Shaping a nanobody against an Ogr/Delta-type zinc finger protein

A proline, its side chain closed into a rigid ring, sits in a loop beside the strands of this target, a zinc finger Ogr/Delta-type domain-containing protein from Desulfovibrionaceae. That loop and those strands form the site for a nanobody. All structures and binding outcomes here are predictions drawn from modeled interfaces, and none is measured.

The target sequence is: MRQVLVRCCKCGTKAAIESSKEVSDTLKQLYCCCRNPECGHTFVVNMEFSHTLSPSALDLPDALRQRIQEVTPAMQGQLFG

The starting nanobody is: QVQLQESGGGLVQPGGSLRLSCAASGYSGRVLYENWVRQAPGEGREWVSGIDLIEDDPYYADSVKGRFTIARDNVKNTLYLLMDSLKSDDTAVYYCARKEFDPYHYPFYDYWGQGTQVTVSS

Modelled complex:
């Protein structure tokens, strides 16, 4: 199974992700080791949520949900009945 | 808390062979890679060879390719450098170095040995 590819910024060699730390809901730190032993570079990559492209359905306005719930039983019977 | 101890150095004639060892003792975390680095009198340190213990791949400096072989015994926790066809410019103190990973405190550690002298003279 493939993981996110990380390359060492010093030599371009692939790096191994040795561990990660969930810093917050939107930020994860990847602890990386360059696979080139001559380079020996170890480093941290921040993986961070940037921005929304389309809103989550969980963000539907309460007003819209309330309008559906506020249809009274009498009106529902009139509409479907 | 890892201690590295090199051995196997000595005096040898040109064209001769030596095997260096680097034994590790103490608590050892996950070993990421190990290196041999040498320092000739009056010069800076020169990387000689390393092994990537993530993929178990050996690497060599151009000056030693075909003459030196790096190997590791995981059971004994010991790194080796087999040196063949030695030349006078291989004379140096040889150090082993190791990088380990420990996720609980300080994720990346460098450890160095004290060095072993290799002298190649006619």
């Amino acid at each position: 199974m493939r993981q996110v590819l990380v390359r060492c910024c010093k030599c371009g060699t692939k790096a191994a992700i040795e561990s990660s730390k969930e810093v917050s809901d939107t930020l994860k730190q990847l602890y990386c080791c360059c696979r080139n032993p001559e380079c020996g570079h170890t480093f941290v990559v921040n993986m961070e949520f940037s921005h929304t492209l389309s809103p989550s359905a969980l963000d539907l306005p309460d007003a819209l949900r309330q309008r559906i719930q506020e249809v009274t039983p009498a009106m529902q019977g009139q509409l479907f009945g | 808390q890892v201690q590295l101890q090199e051995s196997g150095g000595g005096l040898v004639q040109p064209g001769g062979s030596l095997r260096l060892s680097c034994a590790a003792s103490g608590y050892s975390g996950r070993v990421l890679y190990e290196n041999w680095v040498r320092q000739a009198p009056g010069e800076g340190r020169e990387w000689v060879s390393g092994i990537d213990l993530i993929e178990d791949d050996p690497y060599y400096a151009d000056s030693v390719k075909g003459r030196f072989t790096i190997a590791r015994d995981n059971v004994k926790n010991t790194l080796y450098l087999l040196m063949d066809s030695l030349k006078s410019d291989d004379t140096a103190v040889y150090y082993c170095a190791r990088k380990e990973f420990d996720p609980y405190h300080y994720p990346f550690y460098d450890y160095w040995g004290q060095g072993t002298q290799v002298t190649v003279s006619s």

Residues are numbered sequentially along each chain, without an antibody numbering scheme. Every substitution is in the nanobody, whose binding loops are CDR1, CDR2 and CDR3. Each variant is made from the running best and compared with it.

What happens on changing tyrosine 33 to leucine in CDR1? The variant is predicted to bind more weakly, so the starting design stays. Tyr33 rests against the target's Cys33, Pro37 and Gly40 and hydrogen-bonds to the Gly40 backbone. Leucine's side chain cannot make that bond, which may matter, but the variant has no reliable modeled position in which to check.

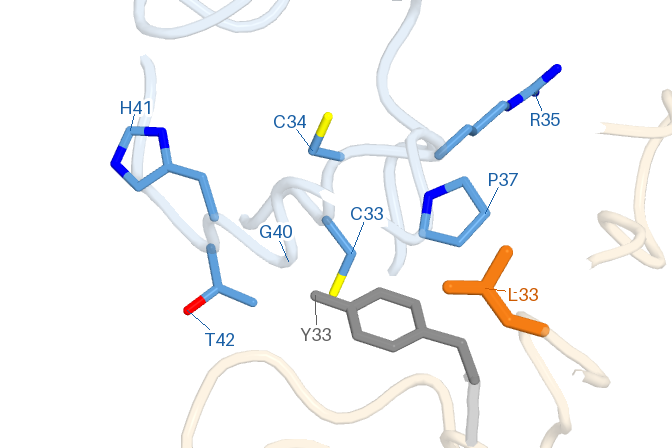
Tyrosine 33 to leucine, with the old side chain gray, the new one orange and target residues, including Cys33, Pro37 and Gly40, blue. Dashes in these pictures mark polar contacts in a single prediction; some don't hold up in repeat predictions, and the text doesn't count them.

How does proline 107 to glycine fare in CDR3? It is predicted to be damaging and is dropped. Pro107 lies against the target's Tyr31. Glycine removes the ring and frees the backbone, so it may loosen the loop, though this variant's placement is too uncertain to show its contacts.

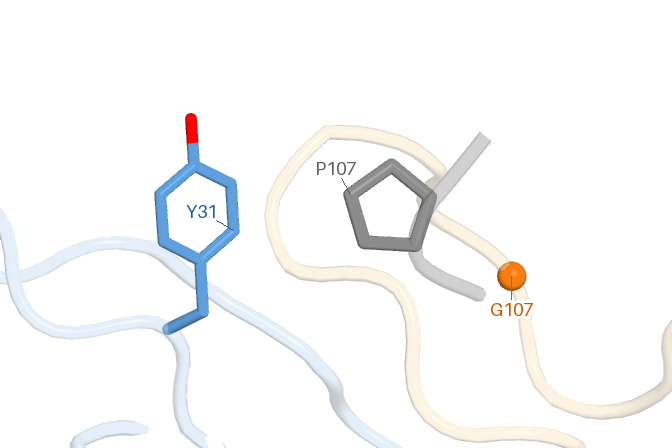
Proline 107 to glycine near target Tyr31, with the variant laid onto the earlier pose.

What about phenylalanine 108 to tyrosine, next door? Predicted binding weakens, and phenylalanine stays. Its ring nestles among the target's Glu18, Tyr31, Cys32, Cys33 and Thr42. An added hydroxyl might lack room or a hydrogen-bond partner there, but without a dependable model of the complex that remains a guess.

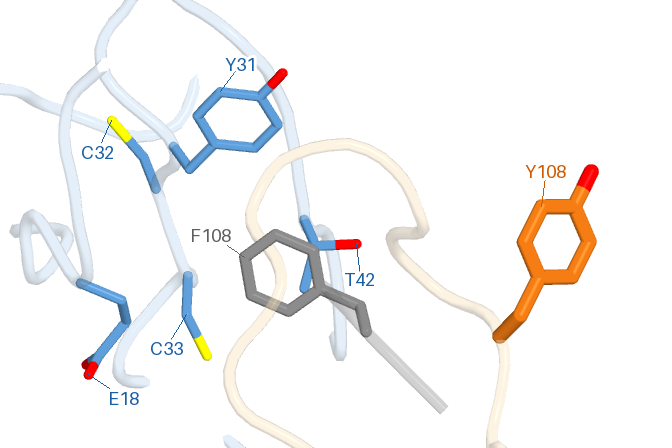
Phenylalanine 108 to tyrosine, laid onto the earlier pose among target Glu18, Tyr31, Cys32, Cys33 and Thr42.

What does isoleucine 54 to arginine do in CDR2? It is predicted to be advantageous and gives a new running best. Isoleucine leans on the target's Arg35, whereas arginine forms a salt bridge with the target's Glu18. That pairing of opposite charges seems to outweigh both the nearby positive charge of Arg35 and the loss of the hydrogen bond from binder Tyr33 to target Gly40.

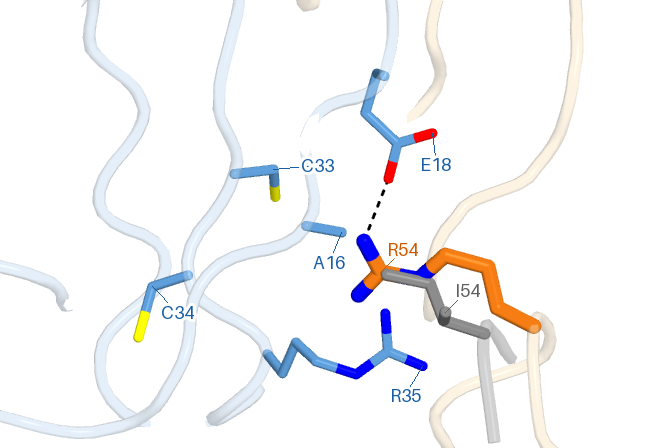
Isoleucine 54 to arginine, with target Ala16, Glu18 and Arg35.

How does the design respond to phenylalanine 101 to tryptophan in CDR3? It is predicted to bind more weakly, so Phe101 remains. Both rings touch Glu18 and Ser19 on a target strand, and the contacts do not explain the difference. The larger ring may simply fit less comfortably.

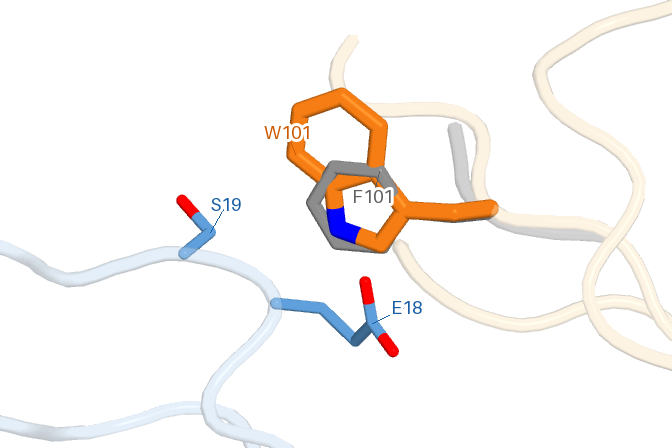
Phenylalanine 101 to tryptophan beside target Glu18 and Ser19.

What follows from tyrosine 33 to serine? The substitution is predicted to be damaging and is set aside. Tyrosine covers the target's Cys33 and Pro37, while little serine only grazes Pro37. Binder Asn35 also loses its contact and hydrogen bond with that proline. New contacts from binder Asp52 to target Arg35 and binder Lys99 to target Cys33 apparently cannot compensate.

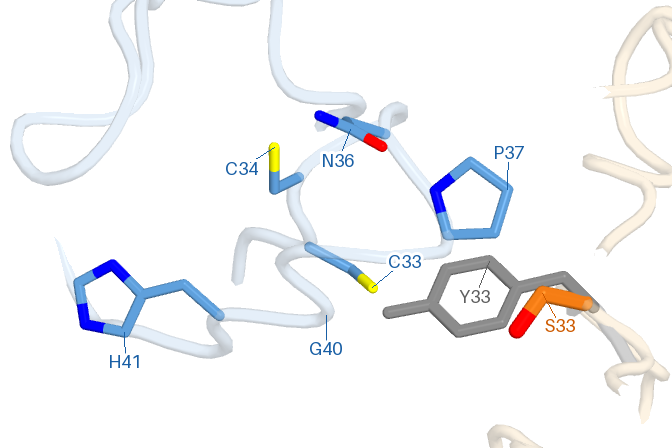
Tyrosine 33 to serine, with target Cys33, Pro37 and Gly40.

Where does proline 107 to lysine lead? This variant is predicted to bind more tightly and becomes the running best. Lysine gives up proline's contact with target Tyr31 and finds no lasting partner, and binder Glu55 loses its packing against target Arg35. However, binder Phe101 and Tyr106 now both reach Tyr31, and Tyr106 also meets target Lys21. The benefit is probably indirect: lysine may let the loop resettle without making it as flexible as glycine would.

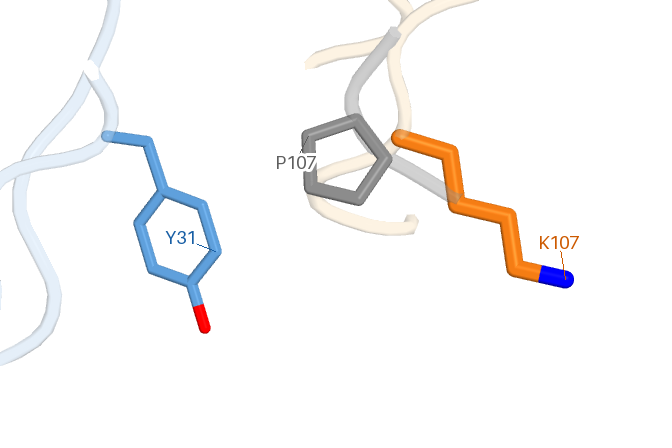
Proline 107 to lysine, shown with target Tyr31.

What is the effect of glutamate 55 to tyrosine in CDR2? It is predicted to be tolerated, with no clear gain, so Glu55 stays. A salt bridge to target Arg35 gives way to packing against the same residue. Binder Asp52 loses its own bridge to Arg35, but binder Arg54 is no longer close to that like charge, so the changes may cancel.

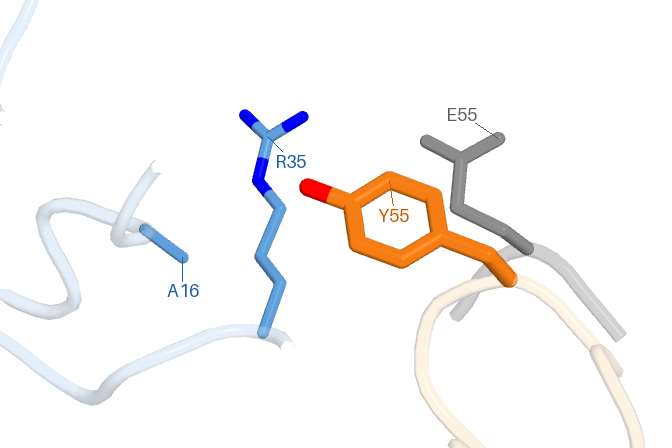
Glutamate 55 to tyrosine near target Ala16 and Arg35.

How does tyrosine 33 to leucine fare in the present running best? It is predicted to be advantageous and is carried forward. Leucine keeps tyrosine's contacts with the target's Cys33 and Pro37, and binder Asp52 gains packing against target Arg35. The same substitution is unfavorable in the starting design, which lacks Arg54 and Lys107. Plausibly, with tyrosine's hydrogen bond to target Gly40 already gone, the position needs only a hydrophobic side chain with more reach than serine.

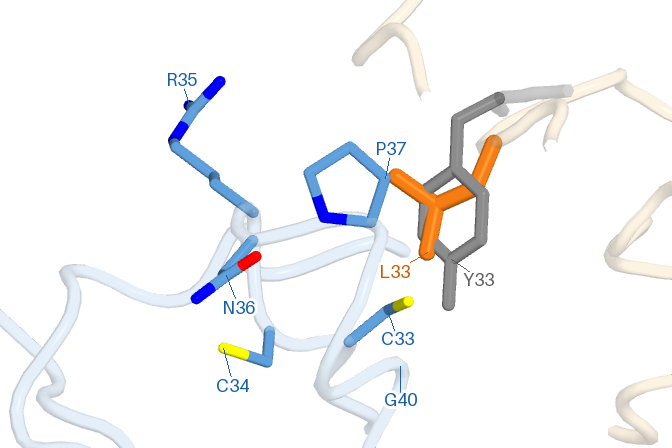
Tyrosine 33 to leucine, with target Cys33, Arg35 and Pro37.

What comes of asparagine 35 to tyrosine in CDR1? The variant is predicted to bind much more weakly and is discarded. Asparagine hydrogen-bonds to the backbone of target Pro37, while tyrosine only presses against that residue. Binder Leu33 slips from Pro37 to target Arg35, and binder Arg30 loses its hydrogen bond to the target's Glu18 backbone. Despite some new contacts, the bulky ring seems to push the interface out of register.

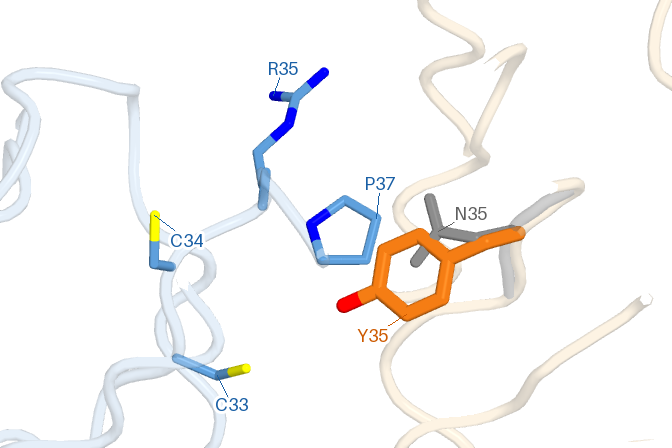
Asparagine 35 to tyrosine near target Arg35 and Pro37, with the old binder laid onto the new pose.

And phenylalanine 108 to leucine? It is predicted to be severely damaging, so Phe108 stays. Leucine retains target Thr42 but loses Glu18, Tyr31, Cys32 and Cys33, and binder Lys99 no longer hydrogen-bonds to the target's Gly40 backbone. Hydrophobicity alone appears insufficient where a broad, flat ring spans the strands.

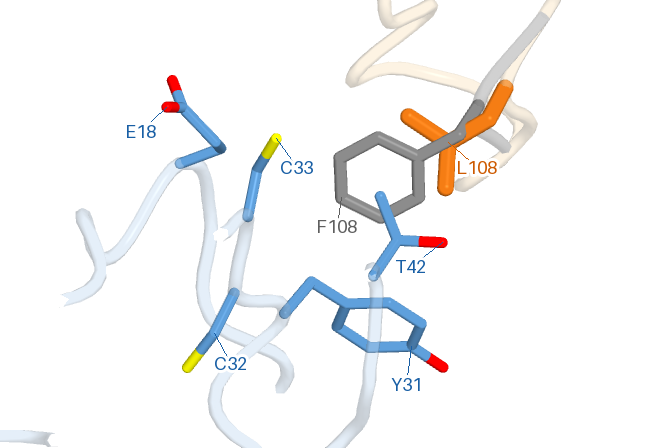
Phenylalanine 108 to leucine among target Glu18, Tyr31, Cys32, Cys33 and Thr42.

What happens with isoleucine 51 to phenylalanine in CDR2? Predicted binding falls sharply, and isoleucine is kept. Ile51 only brushes target Pro37, and phenylalanine makes no consistent target contact. Yet binder Leu33 leaves Pro37 and binder Asn35 loses its hydrogen bond there, while framework Trp47 moves against it. The larger side chain may distort the binding face from within the nanobody.

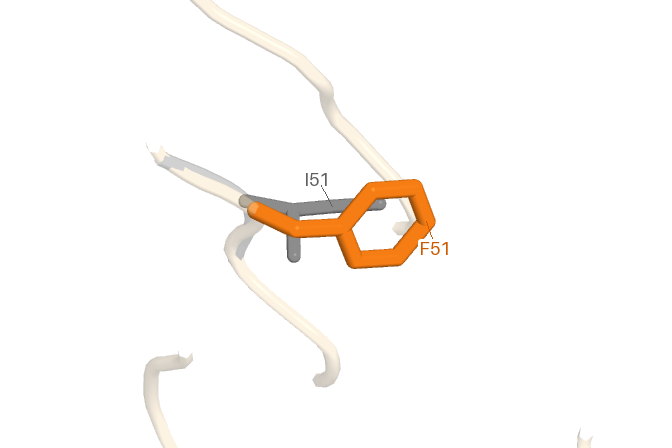
Isoleucine 51 to phenylalanine, with the old binder laid onto the new pose and no target residue near enough to draw.

How does arginine 54 to lysine compare? It is predicted to be tolerated, leaving the running best unchanged. Lysine keeps both the contact with target Ala16 and the salt bridge to target Glu18, which suggests that either long, positive side chain serves. It also avoids the close approach to target Arg35, without evident benefit.

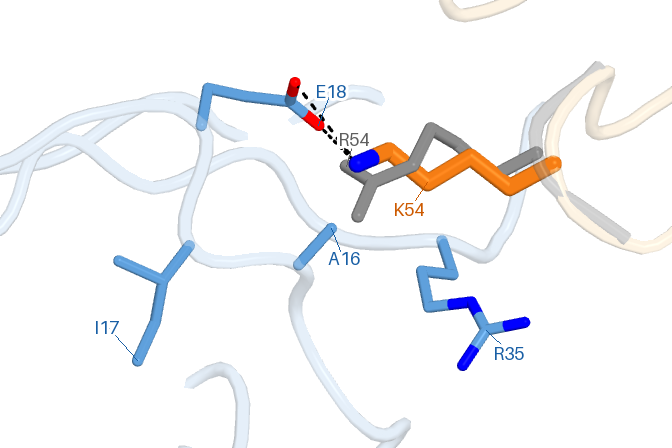
Arginine 54 to lysine, with target Ala16, Glu18 and Arg35.

What about arginine 54 to glycine? This variant is predicted to bind far more weakly, so Arg54 remains. Glycine has no side chain to reach the target's Ala16 or Glu18. Binder Leu32 and Leu33 move onto Ala16, but Leu33 leaves target Pro37, and binder Arg30 and Asn35 lose their hydrogen bonds to the target backbone. The salt bridge may therefore help keep CDR1 aligned too.

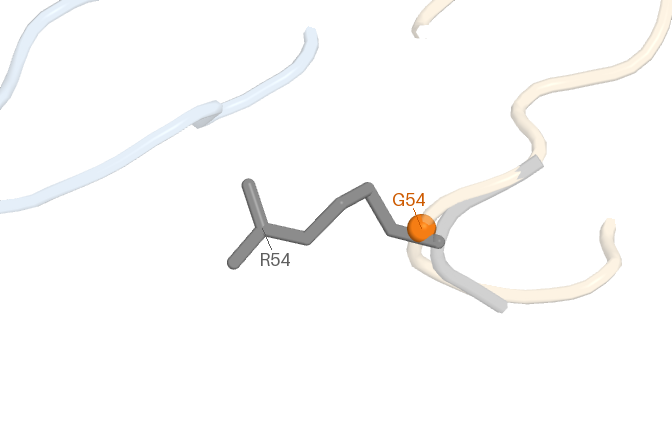
Arginine 54 to glycine, with the old binder laid onto the new pose and no target residue within drawing range.

What does phenylalanine 101 to isoleucine bring? It is predicted to be strongly damaging and is not kept. Phenylalanine lies across the target's Glu18, Ser19 and Tyr31, whereas the shorter, branched isoleucine reaches only Glu18. Together with the earlier tryptophan result, this suggests a preference for an aromatic ring of moderate size.

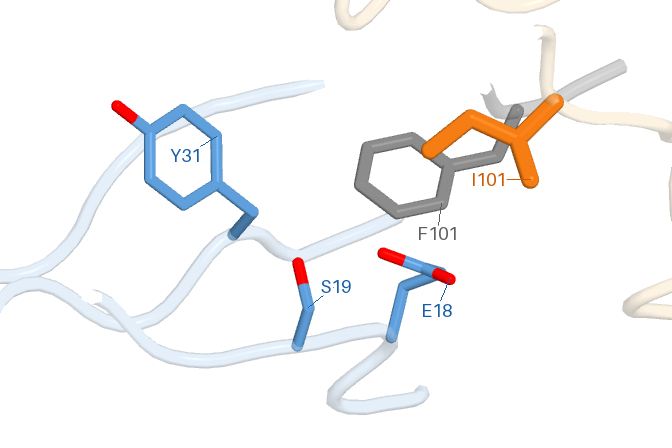
Phenylalanine 101 to isoleucine beside target Glu18, Ser19 and Tyr31.

How does leucine 32 to tyrosine play out in CDR1? Much weaker binding is predicted, and leucine stays. Leu32 touches the target's Glu18 and Cys33, while tyrosine keeps only Cys33. The hydrogen bond from binder Lys99 to the target's Gly40 backbone also disappears. A long, rigid ring probably cannot settle into the space that leucine fills.

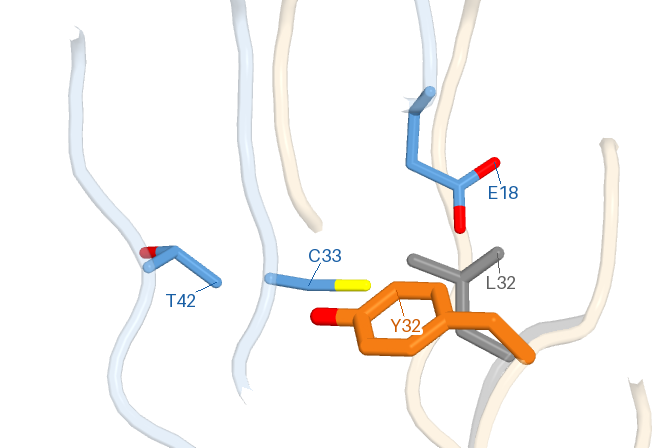
Leucine 32 to tyrosine, with target Glu18, Cys33 and Thr42.

What results from glutamate 55 to glutamine? Predicted binding is about the same, and the running best stands. Glutamine has a similar shape but no charge, and it rests against target Arg35 in place of forming a salt bridge. As with tyrosine here, the charge appears dispensable when contact with Arg35 persists.

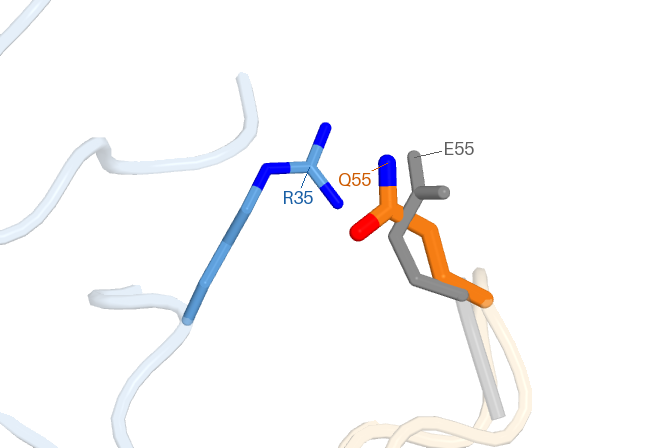
Glutamate 55 to glutamine beside target Arg35.

What does glycine 50 to methionine do in CDR2? It is predicted to be highly damaging, so glycine is retained. Gly50 scarcely meets target Pro37, and methionine makes fuller contact. But binder Leu33 loses both target Cys33 and Pro37, and binder Asn35 loses its hydrogen bond to Pro37. Although binder Trp47 and Lys99 gain contacts, methionine seems to occupy room that the target loop needs.

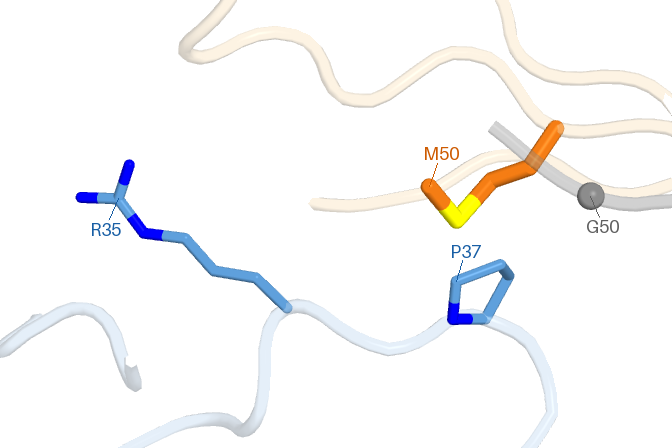
Glycine 50 to methionine near target Arg35 and Pro37.

Which design comes out best overall? It combines isoleucine 54 to arginine, proline 107 to lysine and tyrosine 33 to leucine. It is predicted to bind much more tightly than the starting nanobody, although confidence in its modeled interface is only moderate.

Its sequence is: QVQLQESGGGLVQPGGSLRLSCAASGYSGRVLLENWVRQAPGEGREWVSGIDLREDDPYYADSVKGRFTIARDNVKNTLYLLMDSLKSDDTAVYYCARKEFDPYHYKFYDYWGQGTQVTVSS

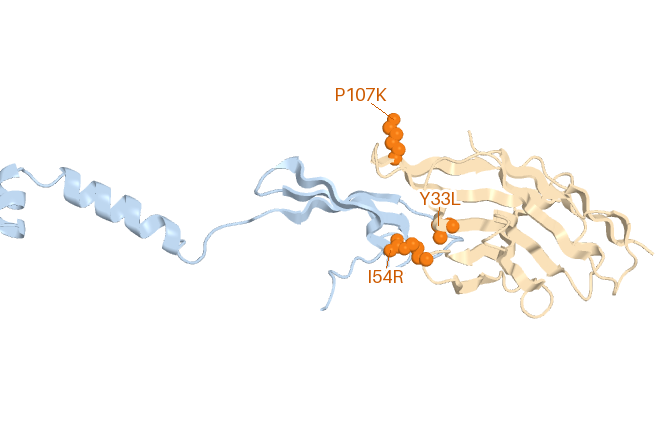
The whole final complex, with the target pale blue, the binder pale orange and the substituted side chains Leu33, Arg54 and Lys107 as orange spheres.

What does this target want from a binder? Along the target's strands, the predictions favor positive side chains around Glu18, supplied by binder Arg30 and by arginine or lysine at position 54, with compact Leu32 alongside. They favor phenylalanine at binder positions 101 and 108, joining Tyr106 around target Tyr31. Lysine at 107 appears to support that aromatic cluster indirectly.

At the target's loop, the predictions favor a close fit around Pro37: leucine at binder position 33 once Arg54 and Lys107 are present, asparagine at 35 to bond with the target backbone, and glycine at 50 to leave room. Binder Asp52 and Glu55 pair with target Arg35, though position 55 also accepts glutamine or tyrosine. The predictions argue against extra bulk at binder positions 32, 35, 50 and 51, against very small residues at 33, 54 and 107, and against replacing Phe101 or Phe108, even with a close chemical relative.